The target was a carrier domain-containing protein from Hymenobacteraceae.

Target sequence: MHSYTNRLRYDVACLISDLKHIETFQLLRKPQLEQHGLELLDVVDIILEVEKKYGVEITDDLPVFTIHDFAHIIEVQSLRQAS

Starting antibody Fv, each chain numbered sequentially: VH: QVQLQQSGAELVKPGASVKLSCKASGYDFDFFYMYWVKQRPGQGLEWIGEILYEDGTINFNEKFKSKATLTVDKSSSTAYMQLSSLTSEDSAVYYCTRDDGKEYWGQGTLVTVSA VL: DIQMTQSPASLSVSVGETVTITCRASENVGIELAWYQQKQGKSPQLLVYAVNFLEDGVPSRFSGSGSGTQYSLKINSLQSEDFGSYYCQHADKFPYTFGGGTKLEIK

A model of the two together, with the target as the first chain:
């Protein structure tokens, strides 16, 4: 049984966990980044690491409030690269 | 290596309940969804639901919400599925599966509901 | 529920041939499309995820394609170990559903 979104959500949570020292499953349970005391500069750090790891471009007009937002951006841009 | 070891075949009567187990070996059990899948001959594969131990998330196929109960025991790294009010339509092979960056499947448990 | 319609239901082919199995979704499933192989008496195994990515250890003779509601699995230069059943599966929204399967028989 497979869900690419679940694989991505977990991967993004692990990335943020390593970068900001927040437990992976706390991030999965509370996917809004502000719930973990992350400030604007923390979110910028996360954006840069996601761009680097997945080869995506996160422009200023894209929402990045939650882990699901990052997973969605990766998913959409992965589909564009496949086409 | 991650392995999923499922409990042995079950022969049960209509109206009874059965509790199937899926033991994970390897590393952290609680970080990954455990999925459950039903396979009947001629009816293909059906997703039953999923459970994540760490945060208690359970998602069901609505079709199975009153039939199946999903639980986990962290101390034994074992996921369980209880099937209630068994009928002949519950006769199937039941799989557990999980994905930690590579997808793994248990060997399946045959449940036969017969008088 | 999103219905996944596979074709053909069964196919009899020789080793070395190229086969294509199709899957039509009743609505757009985007990138959340996977392909499984199930050999007789064995558990299903993931072959392709996110439309066109191969799971680790899957031979390059397998490839996936498609978008929207129309998806395909292609097997180039069929090998004797490729016989069995093939299923598409979506995870776009709950419930996740599988196609009805394609039984691939070797002549």
């Amino acid at each position: 049984m497979h869900s690419y979104t679940n694989r991505l959500r977990y991967d993004v949570a692990c990335l943020i966990s390593d970068l900001k020292h927040i437990e992976t499953f706390q991030l999965l349970r509370k996917p809004q980044l502000e719930q973990h005391g992350l400030e604007l500069l923390d979110v910028v750090d996360i954006i840069l690491e996601v761009e680097k790891k997945y080869g995506v471009e996160i422009t200023d007009d894209l929402p990045v409030f939650t882990i699901h937002d990052f997973a969605h951006i990766i998913e959409v841009q992965s589909l564009r690269q496949a086409s | 290596q991650v392995q999923l070891q499922q409990s042995g075949a079950e022969l049960v009567k209509p109206g009874a309940s059965v509790k199937l187990s899926c033991k994970a070996s390897g590393y952290d059990f609680d970080f990954f969804y455990m999925y459950w899948v039903k396979q009947r001959p001629g009816q293909g594969l059906e997703w039953i639901g999923e459970i994540l131990y760490e945060d208690g998330t359970i998602n069901f196929n609505e079709k199975f919400k009153s039939k199946a109960t999903l639980t986990v025991d962290k101390s034994s790294s074992t996921a369980y599925m209880q099937l209630s009010s068994l009928t002949s339509e519950d006769s199937a092979v039941y799989y557990c599966t999980r994905d930690d960056g590579k997808e793994y499947w248990g060997q399946g448990t045959l449940v036969t509901v017969s008088a | 529920d999103i219905q996944m319609t596979q074709s053909p239901a069964s196919l009899s082919v020789s080793v070395g041939e190229t086969v294509t199995i199709t899957c039509r979704a009743s609505e757009n499933v985007g990138i959340e499309l996977a392909w499984y192989q199930q050999k007789q008496g064995k558990s299903p195994q993931l072959l392709v995820y996110a439309v066109n990515f191969l799971e680790d250890g899957v031979p390059s003779r397998f490839s996936g394609s498609g978008s929207g509601t129309q998806y395909s699995l292609k097997i180039n230069s069929l090998q004797s170990e490729d016989f069995g059943s093939y299923y598409c599966q979506h995870a776009d929204k709950f419930p996740y559903t599988f196609g009805g399967g394609t039984k691939l028989e070797i002549k």

However plausible they look, the structures and binding effects described here were computed, not measured.

## Variant 1: light 91

The first substitution was light p.Ala91Ser, in CDR-L3, where the alanine rested against target Ser3. Predicted binding was stronger, and the variant became the incumbent. Serine kept that contact and added a hydrogen bond to the backbone of target His2. Some hydrogen bonds from CDR-H3 dropped away, but the likely gain was a hydroxyl small enough to satisfy exposed main chain without crowding it.

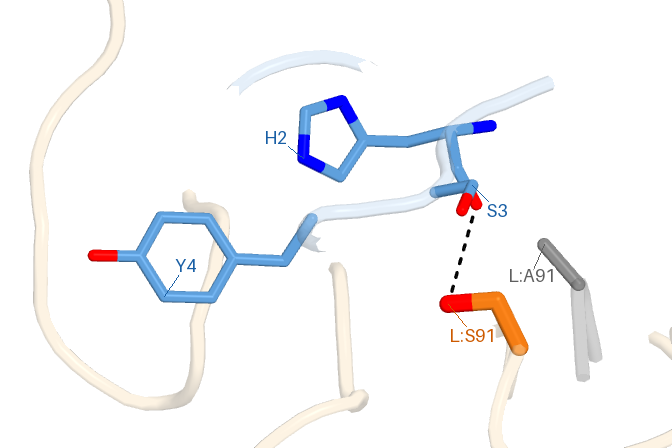
Light p.Ala91Ser beside target His2, Ser3 and Tyr4, with the old side chain gray, the new one orange and the target's residues blue. Each close-up shows one of several predicted models, with close polar atoms joined by dashes; the text follows the consensus of the predictions, so the two can differ.

## Variant 2: light 31 and 53

In light p.Ile31Leu/p.Phe53Lys, the CDR-L1 isoleucine had lain against target Tyr4, Ser78 and Leu79, while the CDR-L2 phenylalanine only grazed Tyr4. The modelled interaction got stronger, and both substitutions were carried forward. Leucine met target Tyr4, Glu75 and Leu79, and lysine remained marginal. Leucine's shape may have suited this helical surface, or shedding a little-used aromatic may have helped; the two could not be separated.

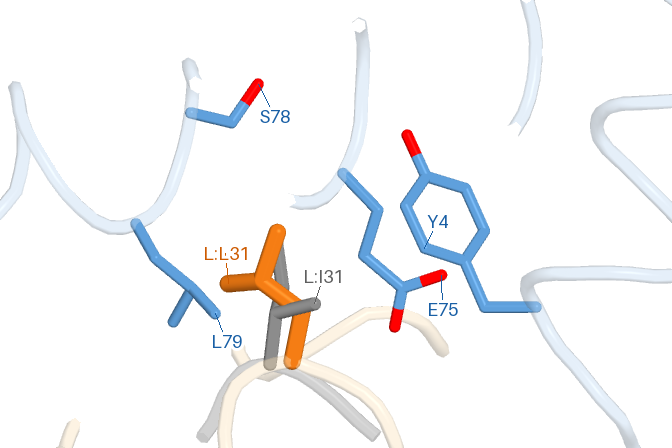
Light p.Ile31Leu with target Tyr4, Glu75, Ser78 and Leu79.

## Variant 3: light 49, 55 and 96

Next came light p.Tyr49His/p.Glu55Gln/p.Tyr96Phe. The framework tyrosine at 49 had contacted target His2 and Tyr4, the glutamate had formed a salt bridge with target Arg7, and the tyrosine at 96 had touched target Met1. The predicted effect was strongly negative, so the incumbent stayed. No reliable complex emerged. Glutamine could not have kept the charge pairing, but any of the three might have contributed.

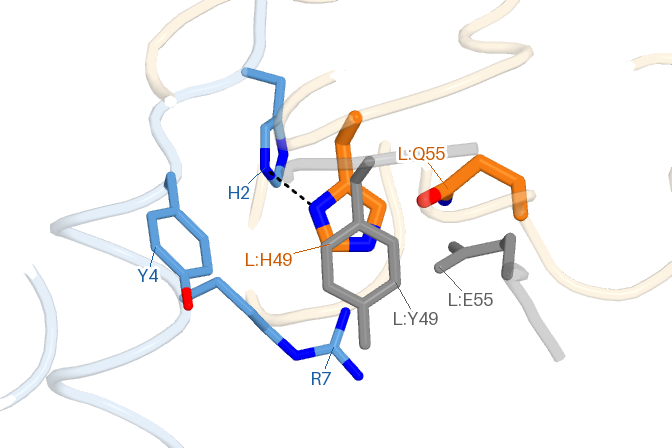
Light p.Tyr49His/p.Glu55Gln with target His2, Tyr4 and Arg7.

## Variant 4: heavy 100 and light 50

Heavy p.Asp100Leu was paired with light p.Ala50Asp. The CDR-H3 aspartate had brushed target Tyr10, and the CDR-L2 alanine had sat against target Tyr4. Predicted binding was much weaker, and both were discarded. The binder's placement was too uncertain to read contacts from. A carboxylate pressed against an aromatic ring could have been costly, though the leucine might equally have disturbed CDR-H3.

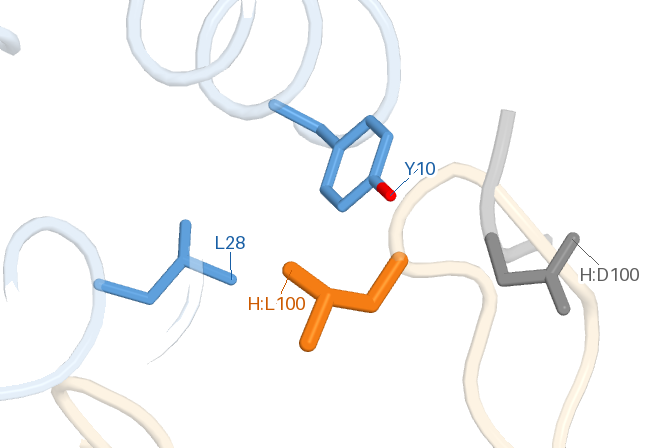
Heavy p.Asp100Leu with target Tyr10 and Leu28.

## Variant 5: heavy 32 and light 31

This variant combined heavy p.Phe32Tyr with the reversion light p.Leu31Ile. The CDR-H1 phenylalanine had spanned target Tyr10 and Phe25, and the leucine had met target Tyr4, Glu75 and Leu79. The modelled interaction got weaker, leaving the incumbent in place. Tyrosine kept Tyr10 but lost Phe25, perhaps because its hydroxyl fitted poorly in an apolar patch. Isoleucine kept the leucine's partners and added target Ser78, so the contacts offered no case against it, without clearing it either.

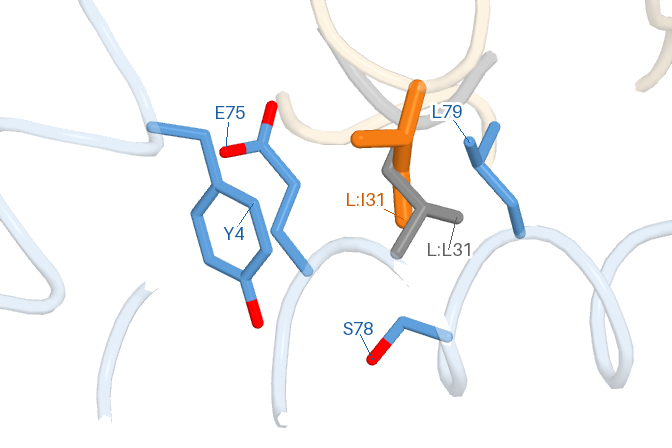
Light p.Leu31Ile with target Tyr4, Glu75, Ser78 and Leu79.

## Variant 6: light 49

Light p.Tyr49Asn replaced the ring that lay against target His2 and Tyr4. The predicted effect was negative by a wide margin, and the tyrosine stayed. Asparagine still reached His2 but lost Tyr4, and heavy Asp28 slipped off target Phe25. A short amide probably could not supply the broad, flat surface that both target rings had shared.

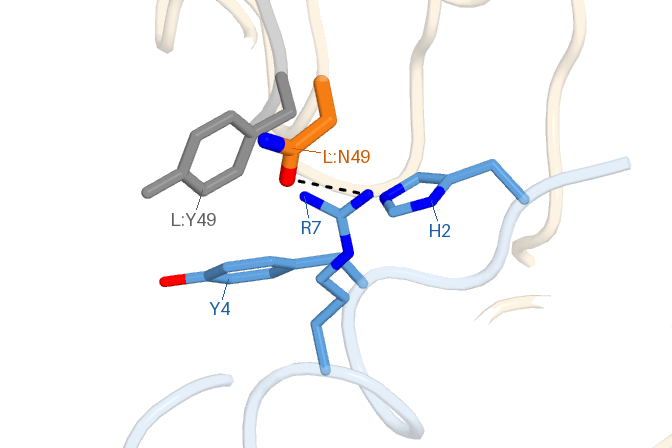
Light p.Tyr49Asn with target His2, Tyr4 and Arg7.

## Variant 7: heavy 33 and 35

Heavy p.Tyr33Arg/p.Tyr35Phe altered two CDR-H1 tyrosines. The first had leaned on target Asn6; the second had hydrogen-bonded to it and touched target Met1. Predicted binding was essentially unchanged, and neither substitution was kept. Phenylalanine held Met1 but lost the hydrogen bond, while arginine made its own to Asn6, at the price of approaching the like-charged target Arg9. Gains and losses may have cancelled.

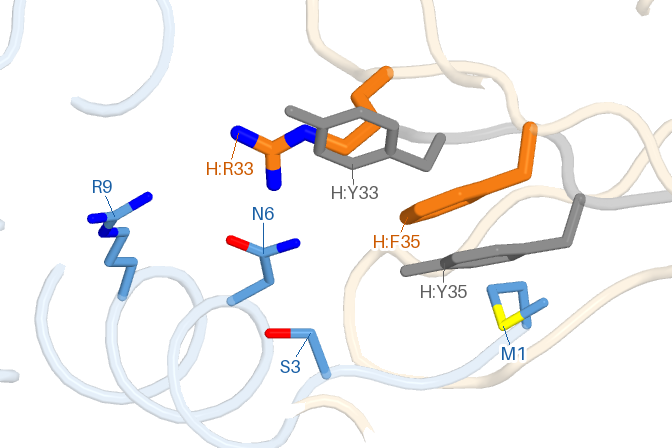
Heavy p.Tyr33Arg/p.Tyr35Phe with target Met1, Ser3, Asn6 and Arg9.

## Variant 8: light 49

Light p.Tyr49His was then tried alone, again replacing the tyrosine beside target His2 and Tyr4. It gave weaker predicted binding and was dropped. Histidine retained both contacts and even hydrogen-bonded to His2, so the contacts alone did not explain the loss. Its smaller, more polar ring presumably covered these residues less well.

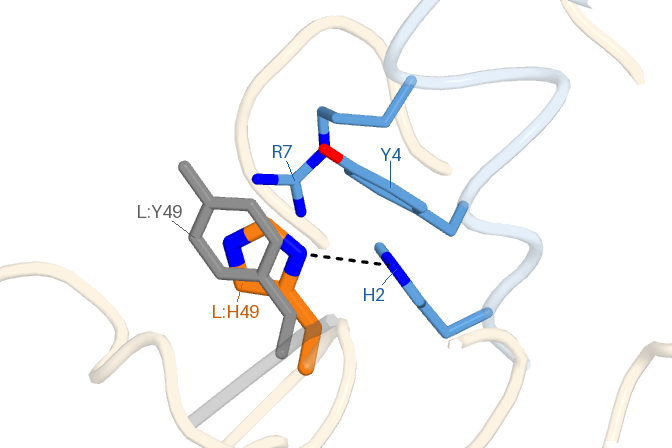
Light p.Tyr49His with target His2, Tyr4 and Arg7.

## Variant 9: heavy 101, light 32 and 96

Heavy p.Gly101Gln accompanied light p.Glu32Ile/p.Tyr96Lys. The glycine had skimmed target Arg7 and Tyr10, and the tyrosine had touched target Met1. The glutamate had hydrogen-bonded to the target's backbone at Tyr4 and Thr5 and to the Thr5 side chain, while lying against Tyr4 and the like-charged Glu75.

The modelled interaction got far weaker, and the incumbent stood. No trustworthy arrangement was found. Isoleucine could not have made the glutamate's hydrogen bonds, lysine brought charge toward a methionine, and glutamine added bulk to CDR-H3; each was a plausible liability.

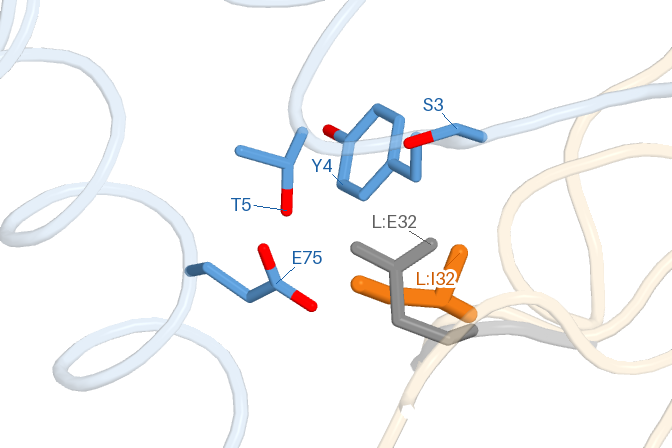
Light p.Glu32Ile, laid onto the earlier design's pose, with target Ser3, Tyr4, Thr5 and Glu75.

## Variant 10: heavy 103 and light 32

Heavy p.Glu103Asp and light p.Glu32Asn shortened two glutamates. The heavy one had touched target Met1 and hydrogen-bonded to the backbone of Met1 and His2; the light one had bonded to target Tyr4 and Thr5. The predicted effect was sharply negative, and both glutamates remained.

Aspartate scarcely reached target Met1 and Arg7, and asparagine turned to hydrogen-bond with target Glu75. Both sets of backbone bonds were gone. Reach seemed to matter, and relieving the repulsion with Glu75 did not rescue the pair.

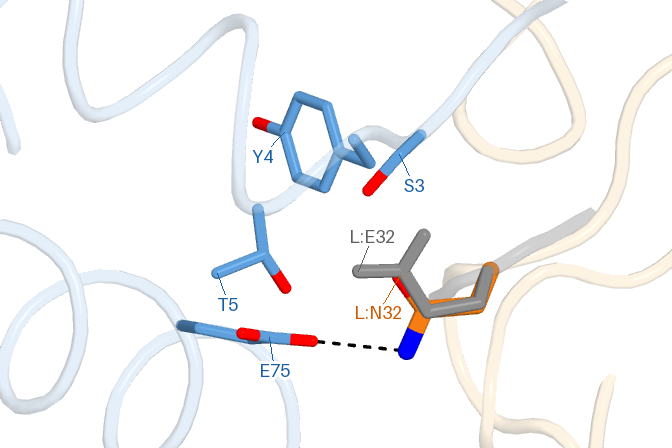
Light p.Glu32Asn with target Ser3, Tyr4, Thr5 and Glu75.

## Variant 11: light 32 and 49

Light p.Glu32Asn/p.Tyr49His changed two neighbors of target Tyr4: the glutamate bonded to its backbone and the tyrosine against its ring. Predicted binding was far weaker, and the variant was set aside. The complex could not be modelled with confidence. Since histidine alone had cost less, losing the glutamate's hydrogen bonds probably added to the damage.

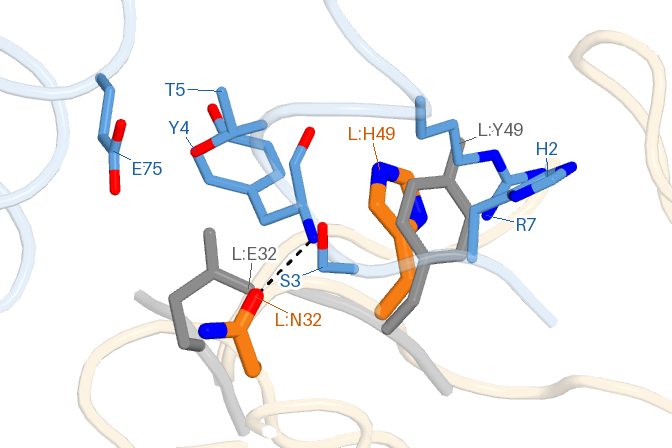
Light p.Glu32Asn/p.Tyr49His with target His2, Ser3, Tyr4, Thr5, Arg7 and Glu75.

## Variant 12: heavy 31 and 32, light 96

Heavy p.Phe31Tyr/p.Phe32Met came with light p.Tyr96Trp. Heavy Phe31 had contacted target Phe25, Leu28 and Arg29, heavy Phe32 had met target Tyr10 and Phe25, and light Tyr96 had touched target Met1. The predicted effect was positive, and all three entered the incumbent.

The new tyrosine kept Phe25 and Leu28, methionine bridged Tyr10 and Leu28, and tryptophan covered target Ser3 as well as Met1. Heavy Asp100 also gained a backbone hydrogen bond with target Tyr10, although heavy Tyr33 left target Asn6. A flexible apolar chain and a larger ring may have filled their sites better, but no substitution could be credited individually.

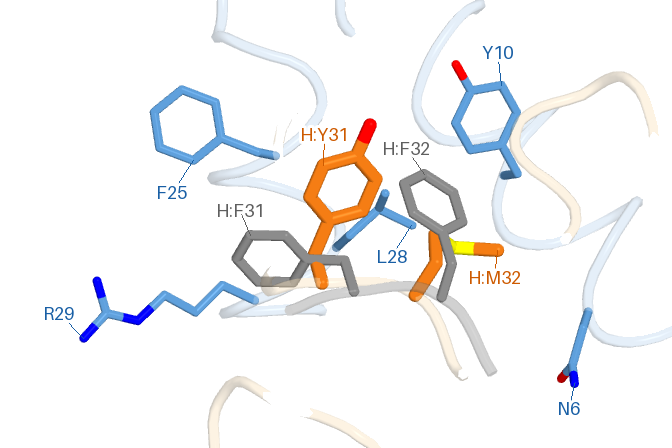
Heavy p.Phe31Tyr/p.Phe32Met with target Asn6, Tyr10, Phe25, Leu28 and Arg29.

## Variant 13: light 52

Light p.Asn52Gln lengthened a CDR-L2 residue that had no persistent contact with the target. The predicted effect was neutral, so asparagine was retained. Glutamine found no partner either, as one might expect of a conservative change outside the interface.

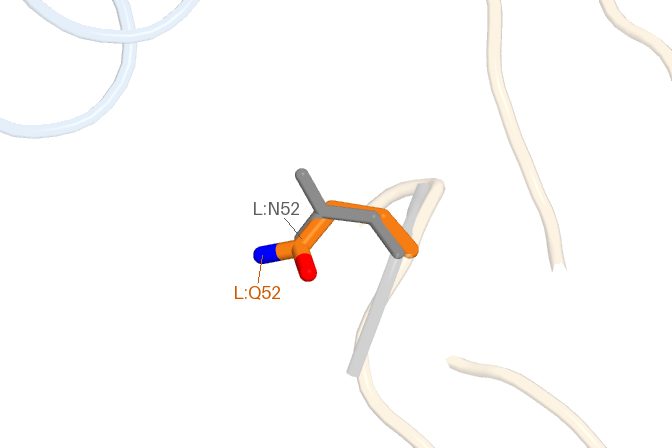
Light p.Asn52Gln, with no target residue close enough to be drawn.

## Variant 14: heavy 28

In heavy p.Asp28Thr, the original CDR-H1 aspartate had made only glancing contact with target Phe25. The modelled interaction stayed much the same, and the incumbent was kept. Threonine made no lasting contact, suggesting that this peripheral position had contributed little.

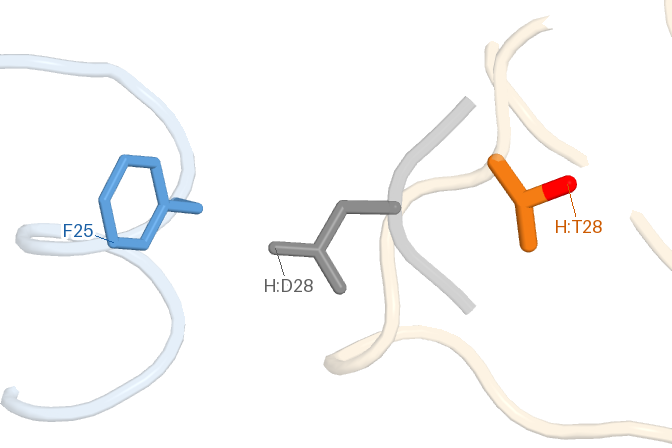
Heavy p.Asp28Thr with target Phe25.

## Variant 15: heavy 54, light 31 and 91

Heavy p.Glu54Ile was joined by light p.Leu31Tyr/p.Ser91Thr. The CDR-H2 glutamate had rested against target Arg29, and the leucine against target Tyr4, Ser78 and Leu79. The serine had touched target Ser3 and hydrogen-bonded to the His2 backbone. Predicted binding became much weaker, and none was adopted.

Isoleucine still met Arg29, but without a complementary charge, and tyrosine traded Leu79 for target Ala82. Threonine touched His2 and Ser3 without the hydrogen bond, and light Tyr36 also lost its bond to the His2 backbone. Crowding by the extra methyl was an attractive explanation, though it was not tested alone.

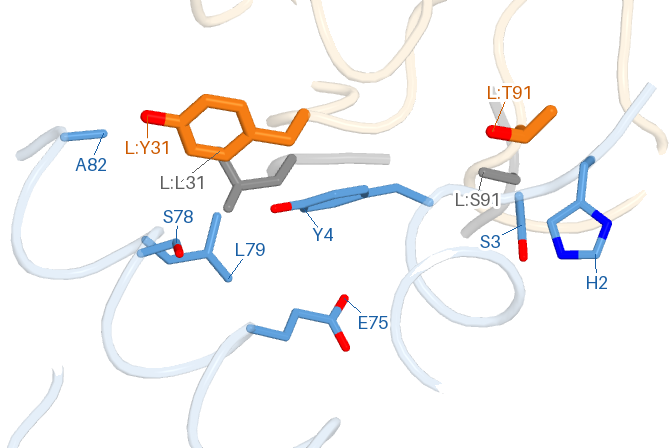
Light p.Leu31Tyr/p.Ser91Thr with target His2, Ser3, Tyr4, Glu75, Ser78, Leu79 and Ala82.

## Variant 16: light 49

Light p.Tyr49Trp enlarged the ring adjoining target His2 and Tyr4. The modelled interaction got markedly weaker, and tyrosine was retained. Tryptophan kept both partners and reached target Arg7, but light Tyr36 lost its packing against target Met1, and light Lys53 lost Tyr4. The indole probably displaced its neighbors. With asparagine and histidine also disfavored, the site appeared closely matched to tyrosine's size and shape.

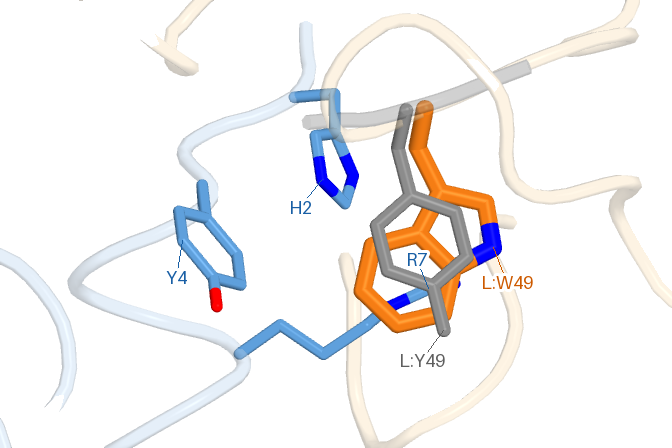
Light p.Tyr49Trp with target His2, Tyr4 and Arg7.

## Variant 17: heavy 57

Heavy p.Thr57Lys introduced a charge in CDR-H2, where the threonine had not consistently touched the target. Predicted binding hardly moved, and the substitution was not kept. Lysine likewise stayed clear of the target, presumably facing solvent.

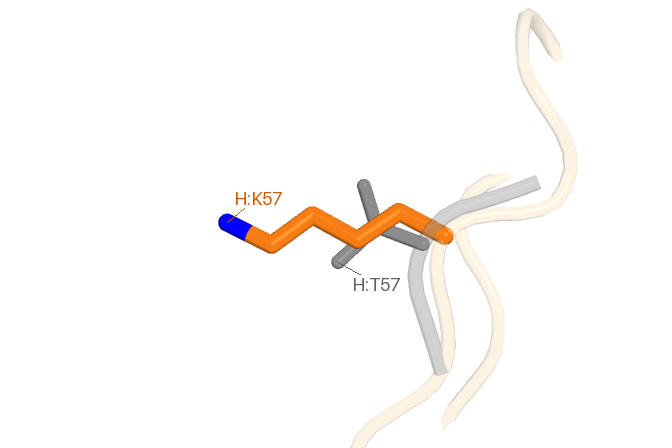
Heavy p.Thr57Lys, with no target residue close enough to be drawn.

## The final design and what the predictions favored

Variant 12 was the best overall, carrying heavy p.Phe31Tyr/p.Phe32Met and light p.Ile31Leu/p.Phe53Lys/p.Ala91Ser/p.Tyr96Trp. Its predicted binding was far stronger than that of the starting design, and its interface was modelled with confidence.

Final sequence: VH: QVQLQQSGAELVKPGASVKLSCKASGYDFDYMYMYWVKQRPGQGLEWIGEILYEDGTINFNEKFKSKATLTVDKSSSTAYMQLSSLTSEDSAVYYCTRDDGKEYWGQGTLVTVSA VL: DIQMTQSPASLSVSVGETVTITCRASENVGLELAWYQQKQGKSPQLLVYAVNKLEDGVPSRFSGSGSGTQYSLKINSLQSEDFGSYYCQHSDKFPWTFGGGTKLEIK

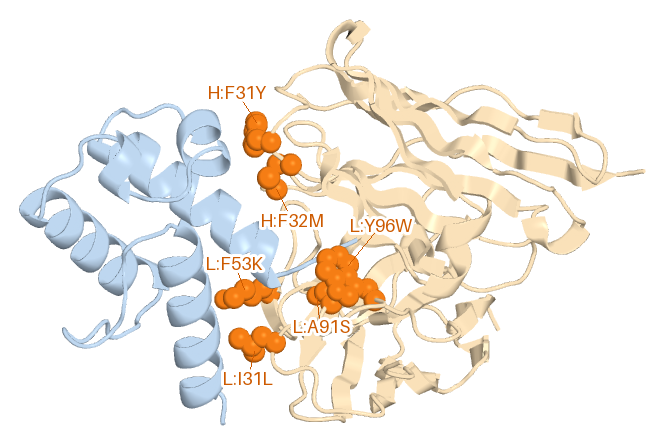
The whole final complex, with the target pale blue, the binder pale orange and side chains that differ from the start as orange spheres.

The predictions favored a binder that enclosed the target's N-terminus between its two domains. Target Met1 sat in a largely apolar pocket that included heavy Tyr35, Val37 and Trp47 and light Tyr36, Trp96 and Phe98. The target backbone from Met1 to Thr5 called for precisely placed polar groups: long glutamates at heavy 103 and light 32, light Tyr36 and Gln89, and a small serine at light 91. Target His2 and Tyr4 were best served by tyrosine at light 49, while target Arg7 paired with the acidic heavy Asp99 and light Glu55.

Farther out, the models favored leucine at light 31 against target Tyr4 and Leu79, and tyrosine and methionine at heavy 31 and 32 over target Tyr10, Phe25 and Leu28, though these were only tested in combinations. The clearest thing to avoid was a smaller or larger replacement for light Tyr49. Combined substitutions also argued against shortening the backbone-binding glutamates, branching light 91, removing an acidic partner of target Arg7, or adding charge at light 50 or 96, close against target Tyr4 and Met1.